Side-chain replacements in a nanobody against a DUF3024 protein

The starting design is a 126-residue nanobody that sets all three CDR loops against a DUF3024 domain-containing protein from Spirochaetae bacterium HGW-Spirochaetae-6. All structures and binding effects here are computed, not measured, and could be mistaken.

Target sequence: MPFNDIEKFKYEKIADKFLEKRRPPIHIRNKLDISYKIIDTSIEIYEIRPSWRDEKEILETPVAKAKFIKKTKTWKIYWQRADLKWHKYDPNPEVQLLDDFFKIVDEDKNCCFWG

Starting nanobody: QVQLVESGGGLVQAGDSLRLSCAASGRTDSIYSMAWFRQAPGKEREFVAAIGWLGGSTYYADSVRGRFTISKDNAKNTVNLRMNSLKSEDTAIYYCAARVEFNGYELRSPEGFDYWGQGTQVTVSS

Predicted starting complex, target first:
């Protein structure tokens, strides 16, 4: 069920383009950065920053997830809410292209992903 | 741990401009985002504008878009709200708020903010 190497490479290129646009300047990255992980058939975006409680502890906070649905060849979009669980992103719960997922997250029209 | 102090409120005429300022002190290196909310008598606190503290992305309520501008000065640890073309419906207590980490609340939700100022009154007479 995980992506094969060709699929993984393709999706990594798309995600890398998003990171290039969205990552803060290099001198800020020790205080705030973003990353992604590919897990099975999902791509998860994380925000990385030191804990304000203990600056030596690095926190990876889930921001958004796109899950590939093989049957429809589409991507379901989720966001993490205060209960720390993934919830369907109701404003736009499913998109055809992974690029559309990253556009939605970057634009954040409903103020759900970034602060 | 983070203290917020608003200034710049007052009584103005419809059509006038005002600039609100919010000074942050304490552990300001922990701030994730800053926002302005407002509350008119008898109404719930409503979102006005927000800015990402490091990235600088800005967000506005539809009722103020094009009239209000949020900005920041990280060196001075301040967030400003320039309010142009003020209307009587803008009359409210304006609150500065800070969020120290992402917590699963949308940015427009007051529940997502950890620290609040005391508020500054803005009154717009016609």
């Amino acid at each position: 069920m995980p992506f094969n190497d060709i699929e993984k490479f393709k999706y990594e290129k798309i995600a890398d383009k998003f990171l290039e646009k969205r990552r803060p300047p290099i001198h800020i990255r020790n205080k705030l950065d973003i990353s992604y992980k590919i897990i099975d058939t999902s791509i998860e975006i994380y925000e990385i920053r030191p804990s304000w409680r203990d600056e030596k502890e690095i926190l990876e906070t889930p921001v958004a997830k796109a899950k590939f649905i093989k049957k429809t060849k589409t991507w379901k979009i989720y966001w993490q809410r205060a209960d720390l669980k993934w919830h369907k992103y109701d404003p736009n719960p499913e998109v055809q292209l992974l690029d559309d997922f990253f556009k939605i997250v970057d634009e954040d029209k409903n103020c759900c992903f970034w602060g | 741990q983070v203290q917020l102090v608003e200034s710049g409120g007052g009584l103005v005429q419809a059509g006038d401009s005002l600039r609100l300022s919010c000074a942050a002190s304490g552990r300001t290196d922990s701030i994730y985002s800053m926002a302005w909310f407002r509350q008119a008598p008898g109404k719930e606190r409503e979102f006005v504008a927000a800015i990402g503290w490091l990235g600088g992305s800005t967000y506005y309520a539809d009722s103020v878009r094009g009239r209000f501008t949020i900005s920041k000065d990280n060196a001075k640890n301040t967030v400003n709200l320039r309010m142009n073309s003020l209307k009587s419906e803008d009359t409210a207590i304006y609150y500065c708020a800070a969020r120290v980490e992402f917590n699963g609340y949308e940015l427009r939700s007051p529940e997502g903010f950890d620290y609040w100022g005391q508020g500054t009154q803005v009154t717009v007479s016609s």

Numbering runs sequentially along each chain, without an antibody scheme. CDR1 lies against the target's E47, R49, W52 and E55. CDR2 rests L54 on the target's I28, K31 and L32. CDR3 stretches from target W52 across T61 and A82 to the C-terminal tail, which ends at G115.

The first step is Y32H+F102Y. In CDR1, Y32 lies against target R49 and hydrogen bonds to E47 and the G115 backbone; in CDR3, F102 rests on target T61. The pair is predicted to improve binding greatly and becomes the working design. H32 keeps only the R49 contact, while Y102 keeps T61 and adds a hydrogen bond to the target's Q80 backbone. The new hydroxyl may anchor CDR3, though either replacement could be responsible.

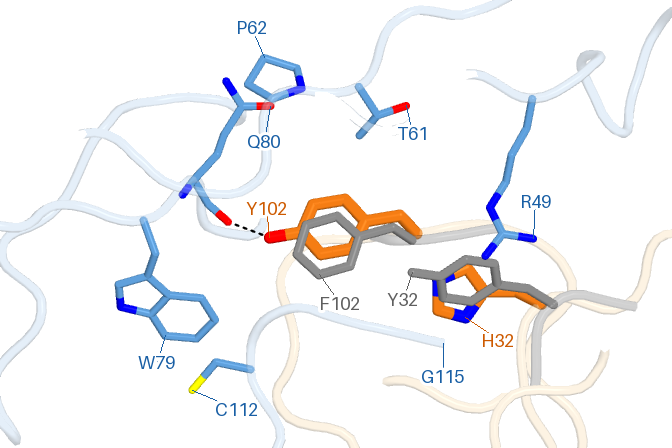
Y32H+F102Y, with old side chains gray, new ones orange, and target residues including R49, T61 and Q80 blue. The close-ups each come from a single predicted structure, whose polar contacts are dashed; the text goes by what most predictions agree on, which may be fewer bonds.

Next is G52Q+L107V. Binder G52 grazes target G115, and binder L107 shares a backbone hydrogen bond with target C111. Against the working design, this is predicted to be a far poorer binder. No reliable placement emerges, so crowding of the tail by glutamine is only a guess.

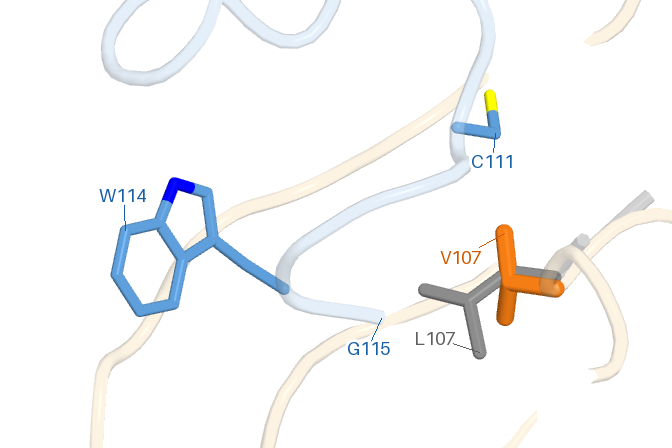
L107V beside target C111, W114 and G115.

E101L+L107I changes two CDR3 residues that hydrogen bond to the target's backbone, at W52 and C111 respectively. With it, the nanobody is expected to bind much less tightly. The complex is too uncertain to read; losing a polar side chain or adding a beta branch beside a backbone bond could each hurt.

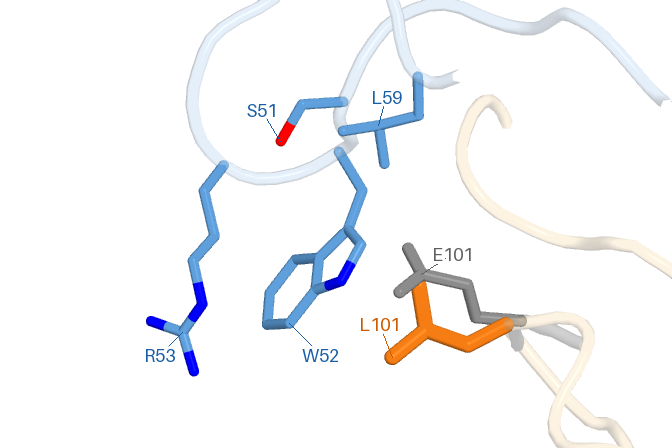
E101L near target S51, W52, R53 and L59.

Consider S30F, at a CDR1 serine that only brushes target W52. Predicted binding worsens sharply. F30 contacts target W52 and E55 and bonds through its backbone to R49, but binder E101 loses its hydrogen bond to W52. The ring may disturb an arrangement worth more than the packing it adds.

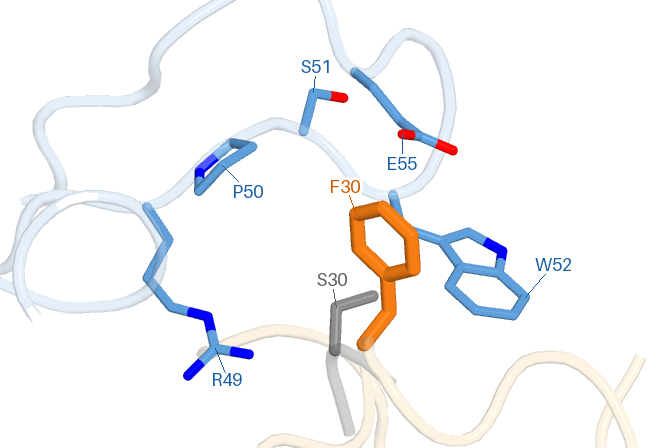
S30F among target residues including R49, W52 and E55.

G104D+R108T alters a CDR3 glycine that skims target W79 through A82, and an arginine that hydrogen bonds to target N110 and leans on C111. The prediction is a much poorer binder, with no dependable pose. The loop may need glycine's compactness, arginine's reach, or both.

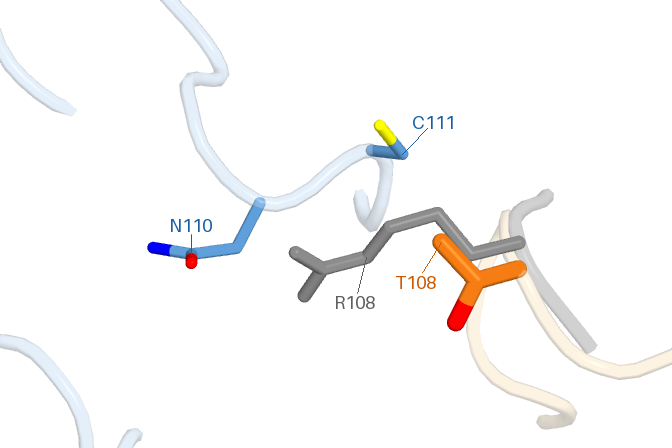
R108T by target N110 and C111, with the variant overlaid on the earlier design's pose.

R27P replaces a CDR1 arginine that lies on target W52, bonds to its backbone and forms a salt bridge with E55. The nanobody is expected to bind less tightly. Proline makes no lasting contact, and binder E101 loses its W52 bond. Binder H32 gains hydrogen bonds to target E47 and R49, apparently too little compensation.

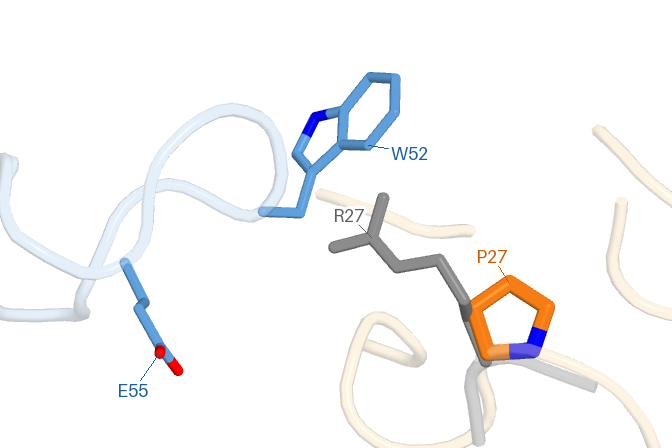
R27P beside target W52 and E55.

R27S+G104L changes that same arginine, along with the glycine near target W79 through A82. Computed binding falls steeply, and the complex cannot be placed with confidence. Both a charged and a greasy residue at binder position 104 have now fared badly, which suggests limited room, although neither comes alone.

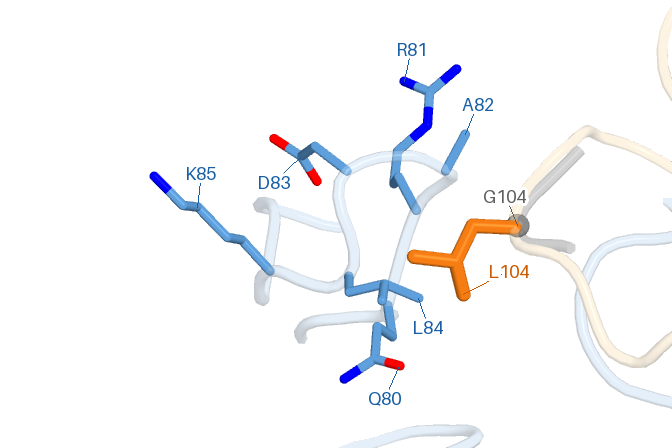
G104L near target Q80 through K85, with the variant overlaid on the earlier design's pose.

S30I+E101L changes two neighbors of target W52, the serine that brushes it and the glutamate bonded to its backbone. Compared with the working design, the predicted result is a far weaker binder. There is no trustworthy pose to explain it, though both positions have already figured in large losses.

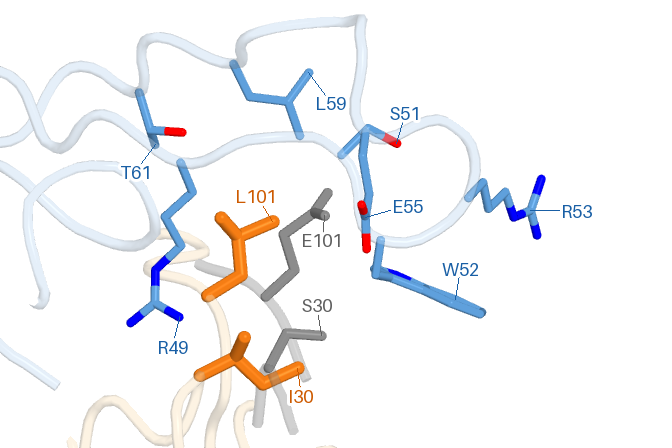
S30I+E101L around target R49, S51, W52 and R53.

In S57E+E106H, the CDR2 serine starts out hydrogen bonded to target R22, and the CDR3 glutamate against target C112. Binding is expected to be much looser. E57 forms a salt bridge with R22 and H106 touches target W79 and C112, but the nanobody shifts. Binder Y59, Y102 and L107 lose their hydrogen bonds to target D108, Q80 and C111 respectively, which probably outweighs the attractive charge pair.

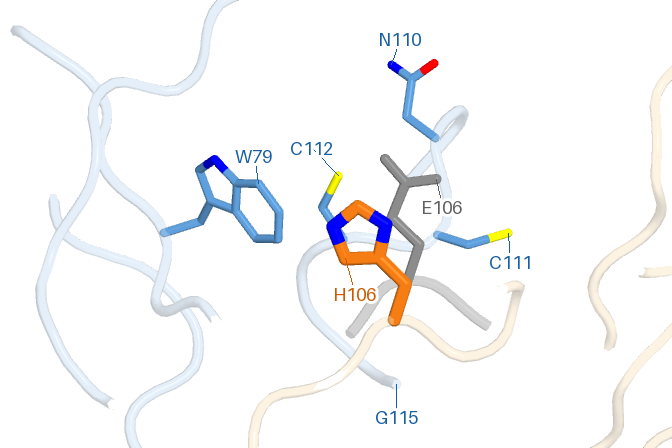
E106H near target residues including W79, C111 and C112.

Take E106D, which shortens that glutamate beside target C112 while keeping its charge. Predicted binding improves, and the replacement joins the working design. D106 still touches C112, and binder G55 gains a backbone hydrogen bond with target G115. The shorter side chain may let the tail settle closer to CDR2.

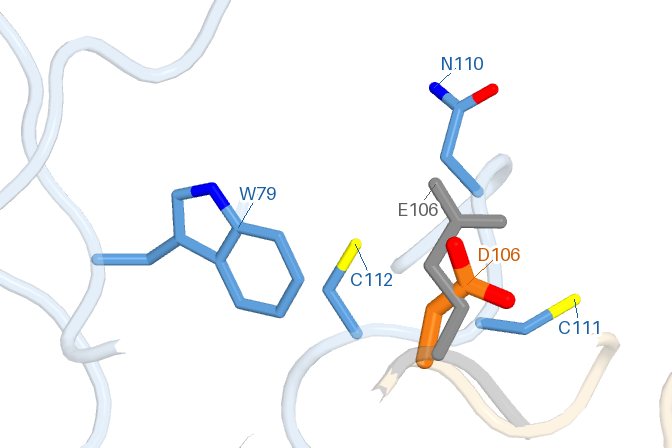
E106D with target W79, N110, C111 and C112.

V100L+L107F enlarges two CDR3 residues, one resting on target W52 and the other backbone-bonded to target C111. This is predicted to leave a much poorer binder, without a convincing pose. Extra bulk may not fit, but the smaller valine at 107 also accompanied a loss, so leucine's particular shape could matter.

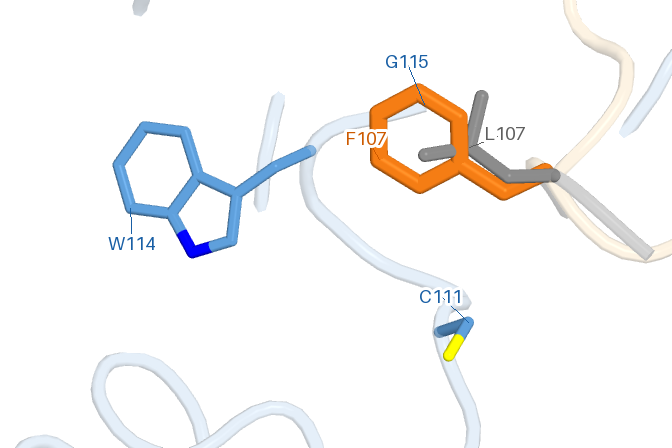
L107F beside target C111, W114 and G115.

Y59I replaces a CDR2 tyrosine that hydrogen bonds to target D108 and lies against D108 and C111. The nanobody is expected to bind far less tightly. Its placement becomes uncertain, plausibly because isoleucine offers the tail neither a hydroxyl nor a flat ring.

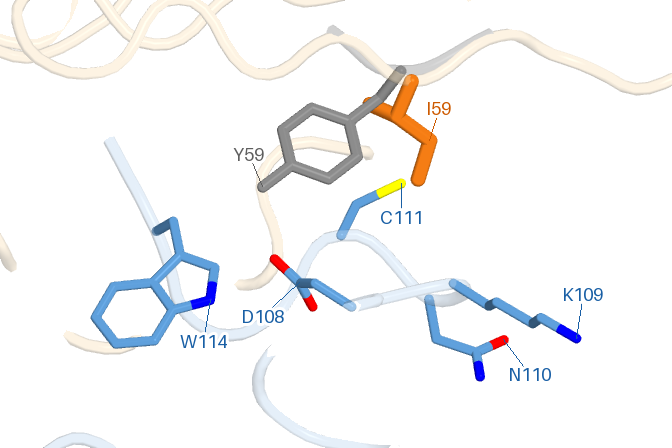
Y59I near target D108, C111 and W114, with the variant overlaid on the earlier design's pose.

Now consider I31V+S57N. Binder I31 has only glancing contact with target R49 and W52, while S57 hydrogen bonds to target R22. Modelled binding improves, and both replacements are carried forward. V31 remains peripheral, whereas N57 keeps R22, meets target W114 and bonds to the G115 backbone. Binder R27 and E101 also gain hydrogen bonds to target W52 and S51 respectively. The amide, able to both donate and accept, looks the likelier contributor, but it is not tested alone.

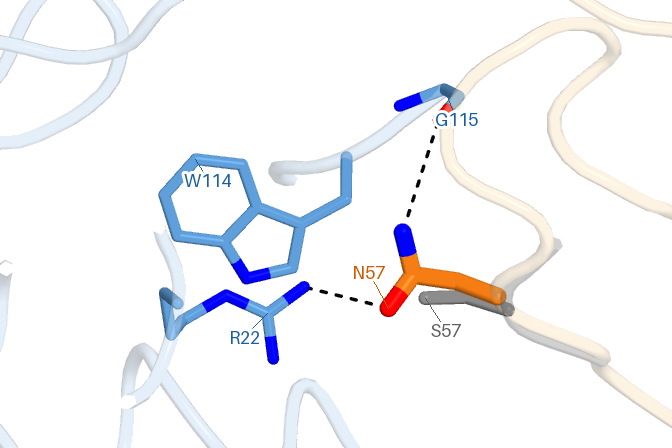
S57N with target R22, W114 and G115.

S30T+Y115D involves binder S30, which skims target W52, and binder Y115, which sits against it. The prediction is a far poorer binder than the working design. T30 now contacts W52, but D115 holds nothing steadily, and binder R27, G55 and E101 lose hydrogen bonds. Trading an aromatic neighbor of tryptophan for a carboxylate is a plausible cost, as is enlarging position 30.

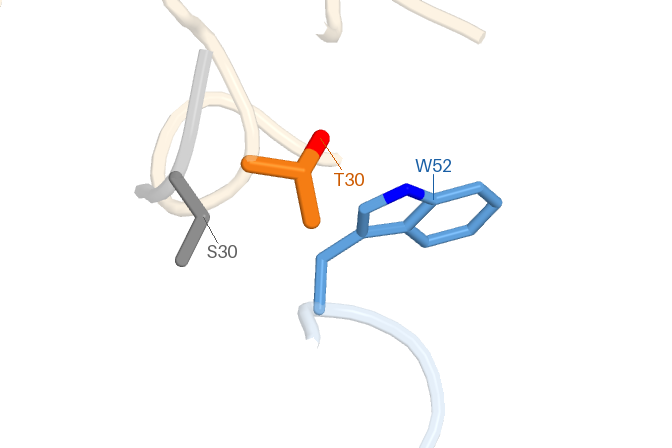
S30T beside target W52, with the old binder overlaid on the new pose.

H32Y+D106E restores two starting residues, where histidine touches target R49 and G115 and aspartate touches target C112. With these, binding is expected to be much weaker. Y32 regains its hydrogen bond to target E47 and E106 touches C111 as well as C112, yet the backbone bonds from binder R27 to target W52 and binder G55 to target G115 disappear. The larger side chains may keep the backbones from seating closely.

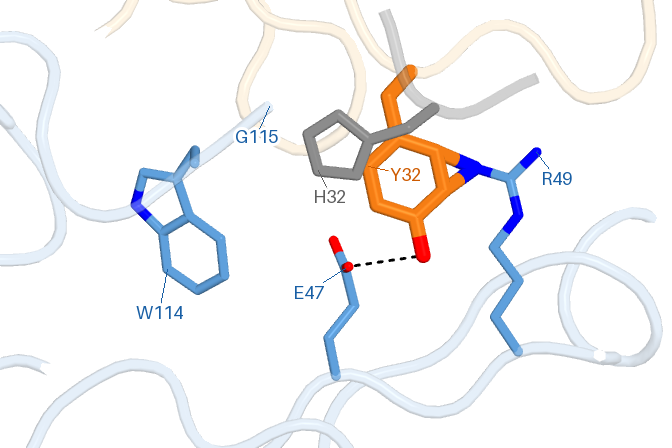
H32Y among target E47, R49, W114 and G115.

E101L now comes alone. In the working design, this glutamate contacts target S51 and W52, hydrogen bonds to both, and forms a salt bridge with R53. Predicted binding deteriorates greatly. Leucine finds no stable partner, and the backbone bonds of binder R27 and G55 are lost too. The carboxylate appears to secure this target loop in a way a hydrocarbon cannot.

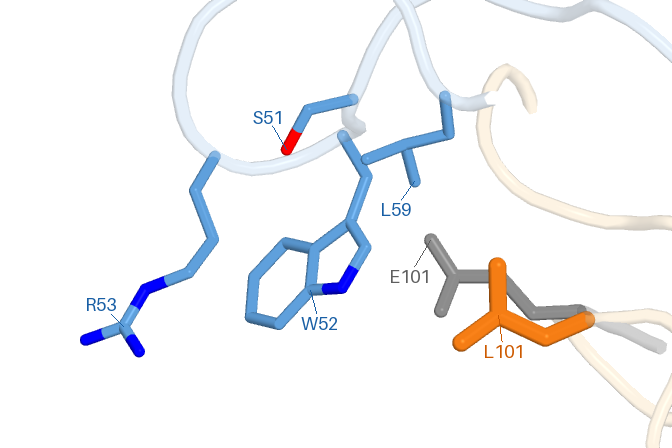
E101L beside target S51, W52, R53 and L59.

G52S adds a small side chain to the CDR2 glycine that grazes target G115. It is predicted to make a far poorer binder, and no credible pose results. Together with the earlier glutamine variant, this suggests that the position lacks room for a side chain or needs glycine's backbone freedom.

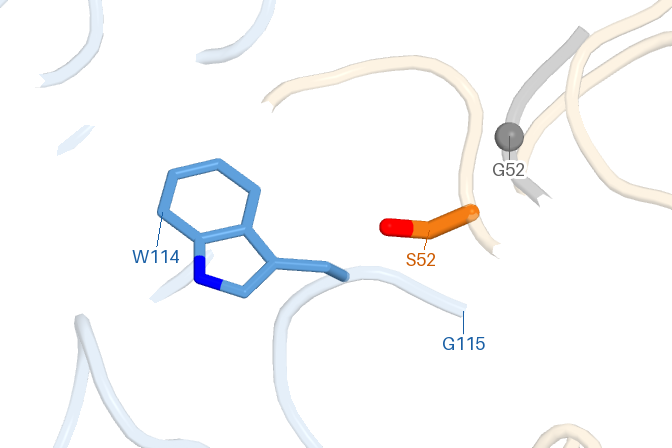
G52S next to target W114 and G115.

The best design overall carries I31V+Y32H+S57N+F102Y+E106D and is predicted to bind far better than the start, with a confidently modelled interface.

Final nanobody: QVQLVESGGGLVQAGDSLRLSCAASGRTDSVHSMAWFRQAPGKEREFVAAIGWLGGNTYYADSVRGRFTISKDNAKNTVNLRMNSLKSEDTAIYYCAARVEYNGYDLRSPEGFDYWGQGTQVTVSS

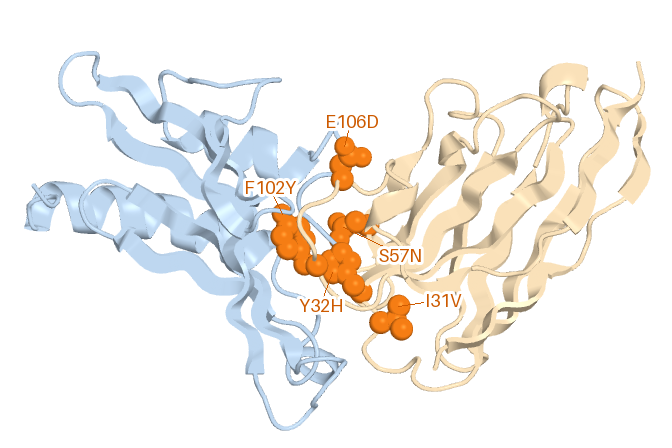
The whole final complex, with the target pale blue, the binder pale orange, and side chains that differ from the start as orange spheres.

The predictions favor a binder that holds both the target's W52 loop and its C-terminal tail. At the loop, they favor glutamate at binder position 101 for hydrogen bonds and charge pairing, and arginine at 27, with binder V100 and Y115 against the tryptophan. At the tail, they favor tyrosine at binder position 59, glycine at 52 and the shorter aspartate at 106. Binder H32, N57 and Y102, along with the retained G104, L107 and R108, are also favored, though on evidence from paired replacements only.

They disfavor bulk at binder position 30, side chains at 52 and probably 104, and leucine in place of the charge at 101. Above all, an added ring contact or salt bridge seems a poor trade on this target when hydrogen bonds to its backbone are lost in exchange.